# Design review: a nanobody against a bacterial ABM domain-containing protein

The surface that the binder covered was a mixed one: strand, helix and loop side by side, with greasy and aromatic side chains set among several arginines. It belongs to an ABM domain-containing protein from bacteria, and the binder was a nanobody, a single antibody domain that reaches its target through three loops (CDR1 to CDR3). Everything below, structures and outcomes alike, was computed rather than measured, and may be mistaken.

Target sequence: MFTVIYEFEVKEGREPAFREAWLALTRLIYWQAGSLGSRLHHTNTPGLMLGYAQWPSREHWRQAGTLNGPDTARARQRMGDCLLGSRVLHELDVAEDFLQSRAFAGGEMK

Starting binder sequence: QVQLQESGGGLVQPGGSLRLSCAASGTISGLIQLGWYRQAPGKERELVASISYAGGTSYAESVEGRFTISRDNVKNTLYLQMNSLKPEDTAMYYCRDEFGSSWGQGTQVTVSS

Predicted starting complex, target first:
Amino acid sequence: MFTVIYEFEVKEGREPAFREAWLALTRLIYWQAGSLGSRLHHTNTPGLMLGYAQWPSREHWRQAGTLNGPDTARARQRMGDCLLGSRVLHELDVAEDFLQSRAFAGGEMK
Amino acid sequence: QVQLQESGGGLVQPGGSLRLSCAASGTISGLIQLGWYRQAPGKERELVASISYAGGTSYAESVEGRFTISRDNVKNTLYLQMNSLKPEDTAMYYCRDEFGSSWGQGTQVTVSS
């Protein structure tokens, strides 16, 4: 599993519009480029948000950059209009995976 | 904030070639998506080509097979190689950080006999 970490510097007052555009683009990427999903995070720095995206491979991620339909272009433009800047922080490969969606029930870790 | 400056435009005959450059005042190496746009007189700006951080490219149908976008993160430069130019390619060309607010000033490309 391949993971990308993004950083977004959101213009003051534009966070709701940014989140809406991000969701629109993320749904298109999921359906058209086969991402494993993503999560957008608030950080402890005002205006700074962080994206976490999972991919089956780096090649799937590269293919997402080739999407050019009108809905994709519109979503990218709407995101860009809300941003002062953005960048890729990290490209990651899983070394160890101990994530789960629920806490362990007692006695399950053997 | 990255500031962008286009160059390489000019007058060329149909079938000719030009290479546009977009120099950045900051680094482009981390930027998620970069693009070239063009605006012909009386028309809206249109996306011509884009390139992602990972190297994924896309092109407008009207230029596919003739134009090539590339980025050089060492030289901090975005390029557009334009081959087999047609009169319809005449426009002001702009580079842009697609996930930011930065635009270039533009460079004029004129294709005429």

Residues are numbered sequentially along each chain shown, not by an antibody scheme.

In the starting model, CDR1 lay along the target's strands. The binder's Ile32 packed on the target's Tyr6, Phe8, Ser86 and Arg87, while Gly30 shared a backbone hydrogen bond with Val88. The side chain of Gln33 hydrogen bonded to the backbone of Gly65. In CDR2, Tyr53 and Ala54 sat against Trp61, and Ser58 met Asn68. In CDR3, Phe99 packed on Leu25, Arg76 and Met79, and its backbone hydrogen bonded to Ser86.

Each trial made one change to the reference, the best design so far. A change was carried forward only if it was predicted to improve binding.

## Trial 1: tyrosine in place of Ile32

The change was tyrosine in place of Ile32, in CDR1. The isoleucine packed on the target's Tyr6, Phe8, Ser86 and Arg87.

Versus the reference, tyrosine in place of Ile32 was predicted to bind far worse, so the reference stayed as it was. The model gave no dependable placement for the variant, so its new contacts cannot be read. A likely reason is that tyrosine is bulkier and brings a polar hydroxyl to a spot where a compact, greasy side chain had fitted.

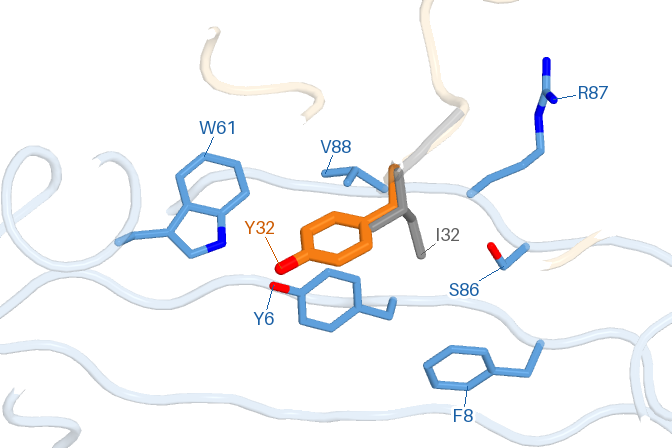
Tyrosine (orange) in place of Ile32 (gray), with the target's Tyr6, Phe8, Trp61, Ser86, Arg87 and Val88 in blue. Here and below, any dashes link polar atoms that lie close in one sampled model; the text counts only contacts that most of the models share.

## Trial 2: serine in place of Ala54

The change was serine in place of Ala54, in CDR2. The alanine packed on the target's Trp61 and Arg62.

Annotation for the binder: serine in place of Ala54 was predicted to make it bind the target worse, and the change was dropped. Ser54 still packed on Trp61 and Arg62, but the binder's Ile32 lost its packing on Phe8. The added hydroxyl may suit the face of Trp61 less well than a plain methyl group.

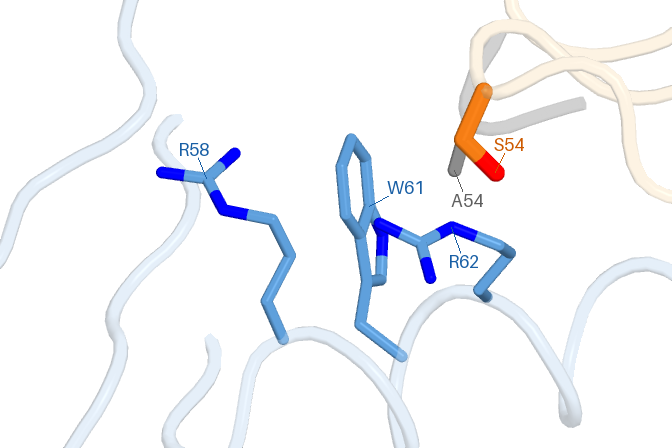
Serine in place of Ala54, with the target's Arg58, Trp61 and Arg62.

## Trial 3: glutamate in place of Gly55

The change was glutamate in place of Gly55, the next residue along CDR2. The glycine made only slight contact with the target's Arg62.

Seemingly, the Glu55 variant's predicted affinity for the target was about the same as that of the reference, which was left unchanged. Glu55 also met Arg62 only slightly. Its negative charge could in principle attract the arginine, but the contact was probably too slight to matter.

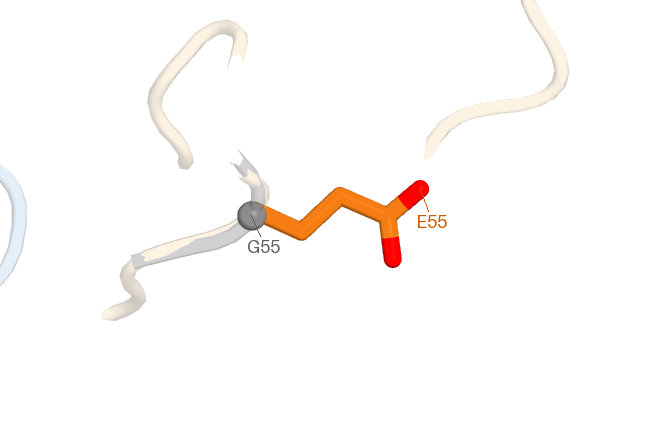
Glutamate in place of Gly55, with no target residue close enough to be drawn.

## Trial 4: arginine in place of Ala54

The change was arginine in place of Ala54, which in the reference still packed on the target's Trp61 and Arg62.

Note re arginine in place of Ala54: it was predicted to weaken affinity for the target greatly. The reference kept its alanine. No trustworthy arrangement of the complex emerged, so what Arg54 would touch is unknown. Arginine is much larger than alanine and carries a positive charge, an unpromising neighbor for the target's Arg62.

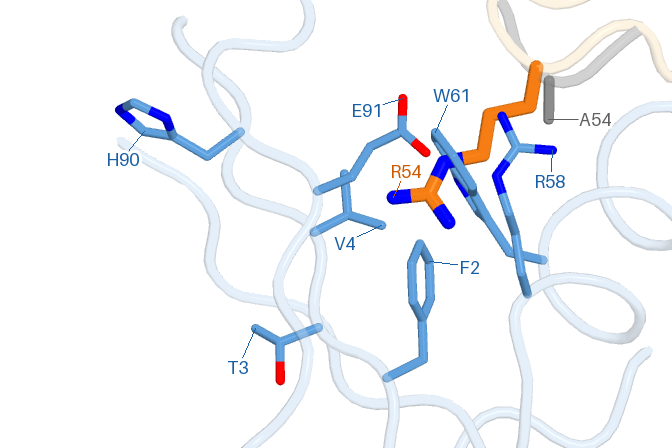
Arginine in place of Ala54, laid onto the earlier design's pose, with the target's Phe2, Thr3, Val4, Arg58, Trp61, His90 and Glu91.

## Trial 5: glutamine in place of Phe99

The change was glutamine in place of Phe99, in CDR3. The phenylalanine packed on the target's Leu25, Arg76 and Met79, and its backbone hydrogen bonded to Ser86.

Versus the reference, glutamine in place of Phe99 was predicted to bind worse, and Phe99 was retained. Gln99 kept only light contacts, with Arg76, Met79, Gly80, Leu83, Gly85 and Ser86. The backbone hydrogen bond was gone, as was Ile32's packing on Phe8. The loss of a large, greasy ring beside Leu25 and Met79 probably accounts for much of this.

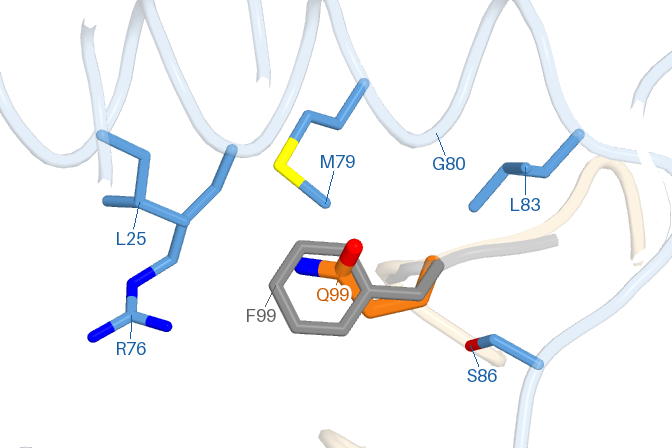
Glutamine in place of Phe99, with the target's Leu25, Arg76, Met79, Gly80, Leu83 and Ser86.

## Trial 6: asparagine in place of Leu31

The change was asparagine in place of Leu31, in CDR1. The leucine only grazed the target's Ser86.

Annotation for the binder: asparagine in place of Leu31 was predicted to make it bind the target far worse, so leucine stayed in the reference. The variant's position on the target could not be modelled with confidence. Such a slight contact in the reference does not explain so large a drop.

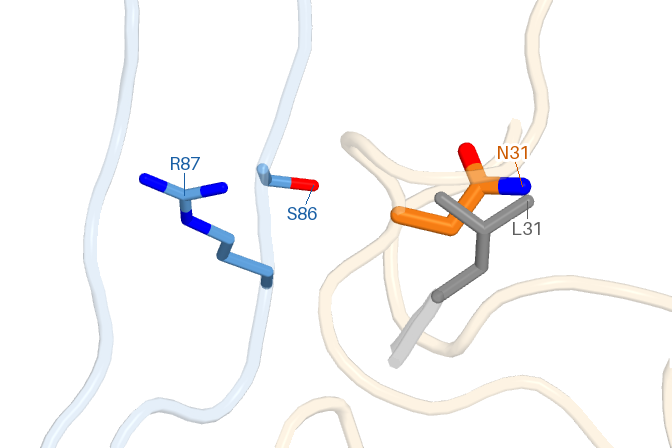
Asparagine in place of Leu31, with the target's Ser86 and Arg87.

## Trial 7: lysine in place of Glu98

The change was lysine in place of Glu98, in CDR3. The glutamate lightly touched the target's Arg76 and Gly80.

Seemingly, the Lys98 variant's predicted affinity for the target was far lower than that of the reference, which kept Glu98. The variant's pose was too uncertain to show any replacement contacts. The swap removed a negative charge close to Arg76 and put a positive one there, which would be expected to repel it.

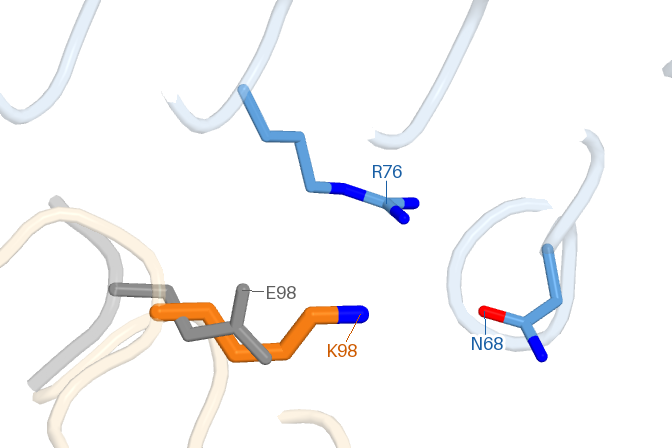
Lysine in place of Glu98, with the target's Asn68 and Arg76.

## Trial 8: valine in place of Tyr59

The change was valine in place of Tyr59, at the end of CDR2. The tyrosine had a slight contact with the target's Asn68.

Note re valine in place of Tyr59: it was predicted to improve affinity for the target. Val59 was carried forward into the reference. It touched Asn68 as lightly as the tyrosine had, so the contacts at this position do not explain the gain.

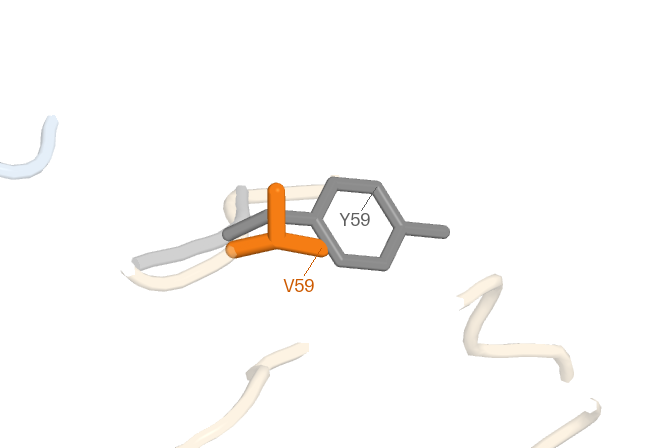
Valine in place of Tyr59, with no target residue close enough to be drawn.

## Trial 9: phenylalanine in place of Gln33

The change was phenylalanine in place of Gln33, in CDR1. In the reference, which now carried Val59, the glutamine only lightly touched the target's Gly65 and Arg76. The hydrogen bond it made in the starting model was no longer seen.

Versus the reference, phenylalanine in place of Gln33 was predicted to bind better, and Phe33 was carried forward. It packed on both Gly65 and Arg76, and the binder's Ser58 gained a hydrogen bond to Asn68. A flat aromatic ring can pack well against an arginine side chain, which may be part of the reason.

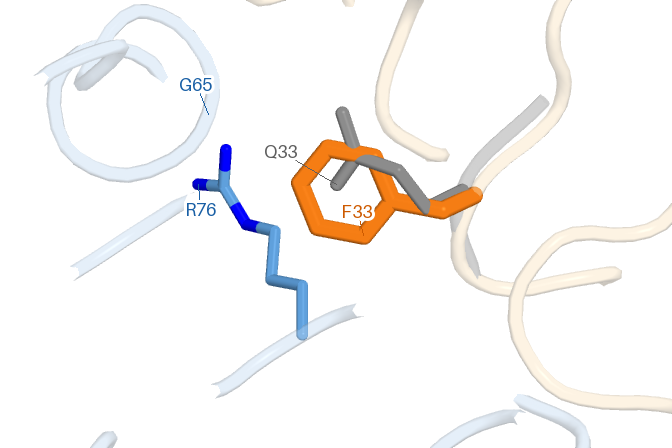
Phenylalanine in place of Gln33, with the target's Gly65 and Arg76.

## Trial 10: tyrosine in place of Glu98

The change was tyrosine in place of Glu98, which in the current reference made slight contact with the target's Gly80.

Annotation for the binder: tyrosine in place of Glu98 was predicted to make it bind the target far worse, and the glutamate remained. Again the model offered no reliable pose. Like lysine, tyrosine lacks the glutamate's negative charge, which may have been useful near the target's Arg76.

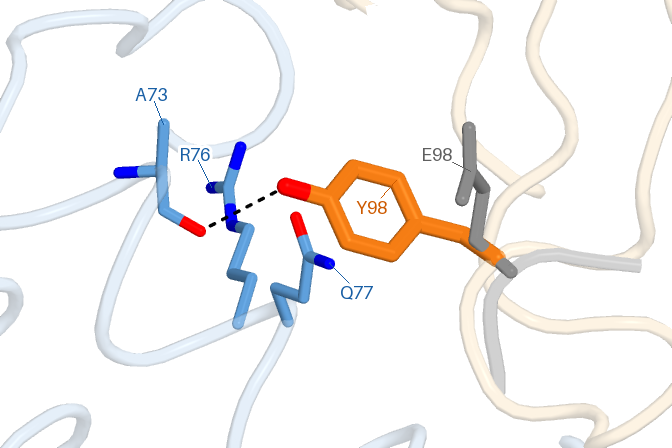
Tyrosine in place of Glu98, with the target's Ala73, Arg76 and Gln77.

## Trial 11: methionine in place of Ser101

The change was methionine in place of Ser101, in CDR3. The serine lightly touched the target's Lys11, Leu83 and Leu84.

Seemingly, the Met101 variant's predicted affinity for the target was lower than that of the reference, and Ser101 was kept. Met101 made light contacts with Lys11, Gly80, Asp81 and Leu83, while the backbone of Phe99 lost a hydrogen bond to Ser86. The longer side chain may have shifted the loop enough to cost that bond.

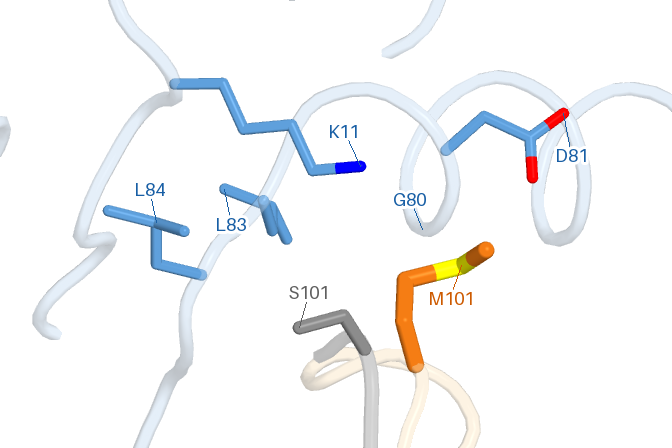
Methionine in place of Ser101, with the target's Lys11, Gly80, Asp81, Leu83 and Leu84.

## Trial 12: alanine in place of Thr57

The change was alanine in place of Thr57, in CDR2. The threonine lightly touched the target's Gly65 and Thr66.

Note re alanine in place of Thr57: it was predicted to improve affinity for the target. Ala57 joined Val59 and Phe33 in the reference. It touched the same two residues just as lightly, so the contacts leave the improvement unexplained.

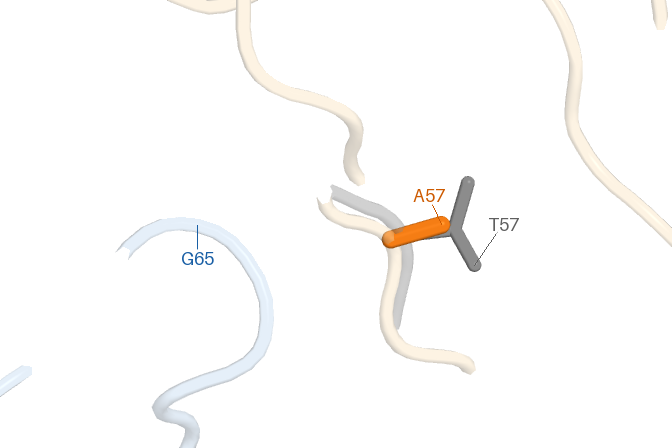
Alanine in place of Thr57, with the target's Gly65.

## Trial 13: serine in place of Gly56

The change was serine in place of Gly56, in CDR2. The glycine lay in light contact with the target's Arg62, Gly65 and Thr66.

Versus the reference, serine in place of Gly56 was predicted to bind far worse, and the glycine was kept. The variant had no pose firm enough to interpret. Glycine has no side chain, so even serine's small one may have been too much in this close space.

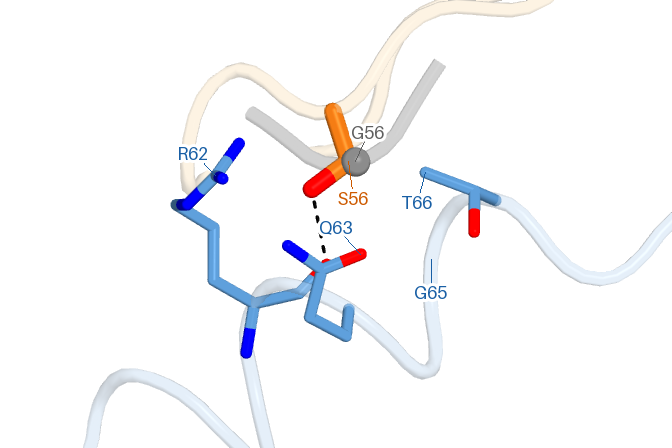
Serine in place of Gly56, with the target's Arg62, Gln63, Gly65 and Thr66.

## Trial 14: lysine in place of Ile32

The change was lysine in place of Ile32, which still packed on the target's Tyr6, Phe8, Ser86 and Arg87.

Annotation for the binder: lysine in place of Ile32 was predicted to make it bind the target far worse, and the isoleucine stayed. The modelling left the variant's placement unresolved. Lysine puts a charge where a greasy side chain had met two aromatic ones, and with Arg87 alongside that charge was probably unwelcome.

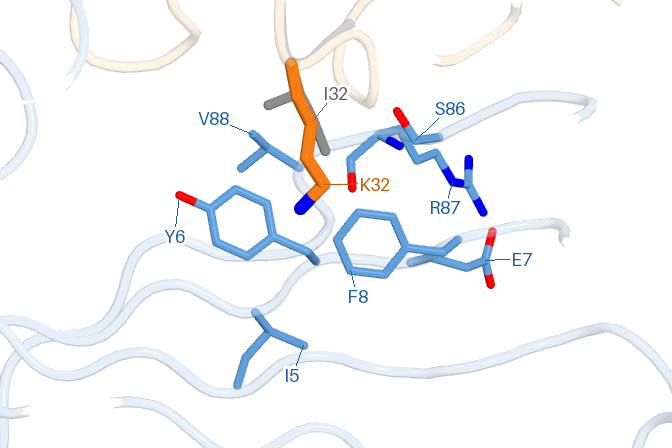
Lysine in place of Ile32, laid onto the earlier design's pose, with the target's Ile5, Tyr6, Glu7, Phe8, Ser86, Arg87 and Val88.

## Trial 15: serine in place of Phe99

The change was serine in place of Phe99. In the current reference the phenylalanine packed on the target's Arg76, Met79 and Leu83, and its backbone hydrogen bonded to Ser86.

Seemingly, the Ser99 variant's predicted affinity for the target was far lower than that of the reference, which kept Phe99. Ser99 held a backbone hydrogen bond to Ser86 and added one from its side chain, but the packing vanished. Ser101 also lost its hydrogen bond to the backbone of Leu83. Polar contact with Ser86 apparently could not make up for the missing ring.

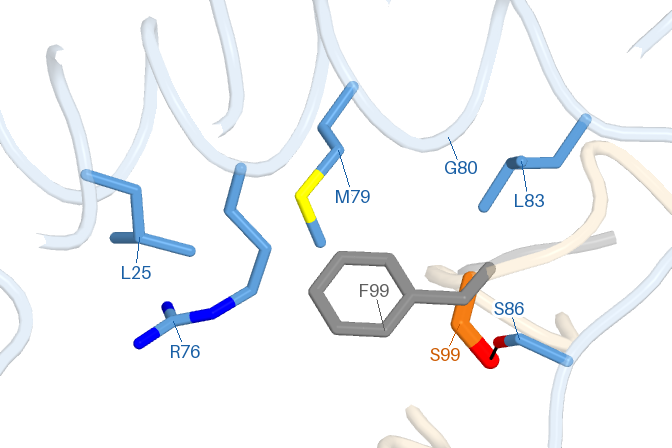
Serine in place of Phe99, with the target's Leu25, Arg76, Met79, Gly80, Leu83 and Ser86.

## Trial 16: glutamate in place of Gly100

The change was glutamate in place of Gly100, in CDR3. The glycine lightly touched the target's Gly80, Leu83, Leu84 and Gly85.

Note re glutamate in place of Gly100: it was predicted to weaken affinity for the target greatly, and the reference was not altered. No settled pose was found. A long, charged side chain probably fits poorly where a bare glycine lay near two leucines.

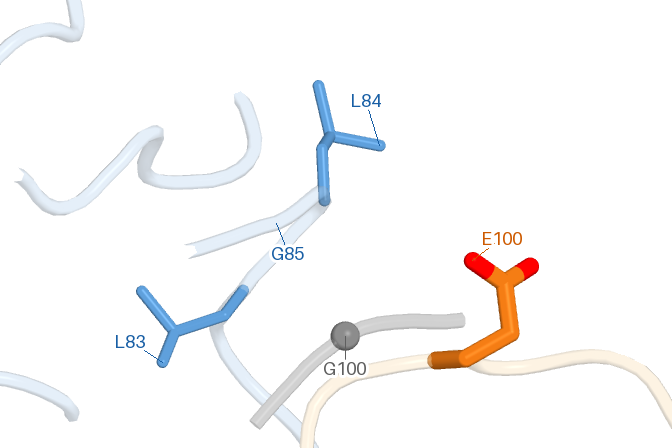
Glutamate in place of Gly100, laid onto the earlier design's pose, with the target's Leu83, Leu84 and Gly85.

## The final design

The best design overall was the reference after Trial 12, with Val59, Phe33 and Ala57. It was predicted to bind far better than the starting binder, and its modelled interface was a confident one.

Final binder sequence: QVQLQESGGGLVQPGGSLRLSCAASGTISGLIFLGWYRQAPGKERELVASISYAGGASVAESVEGRFTISRDNVKNTLYLQMNSLKPEDTAMYYCRDEFGSSWGQGTQVTVSS

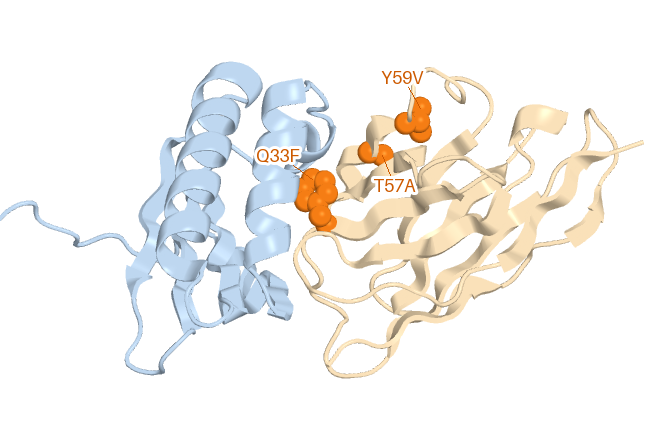
The whole final complex, with the target in pale blue, the binder in pale orange and the side chains that differ from the start as orange spheres.

## What this target wants from a binder

The predictions favor a greasy, compact side chain at binder position 32, against the target's Tyr6 and Phe8; tyrosine and lysine both fared far worse there. At position 99 they favor a large aromatic ring over Arg76, Met79 and Leu83. Glutamine was worse and serine far worse, even with hydrogen bonds to Ser86. Phenylalanine at 33 was favored over glutamine, packing on Gly65 and Arg76.

Against Trp61 and Arg62, position 54 is best kept small and nonpolar: serine cost something, arginine a great deal. Tyr53 also packed on Trp61 but was never varied, so its importance is untested.

Glycine is the predicted choice at 56 and 100, where the one replacement tried at each was strongly disfavored. Position 55 tolerated glutamate. Glutamate at 98 is worth keeping, perhaps for its negative charge near Arg76, and serine at 101 was preferred to methionine.

Valine at 59, alanine at 57 and leucine at 31 were also favored, but the contacts do not say why, so they are better treated as observations than as rules. The things to avoid are polar or charged groups against the greasy patches, and added bulk where the CDR2 and CDR3 glycines lie close to the target.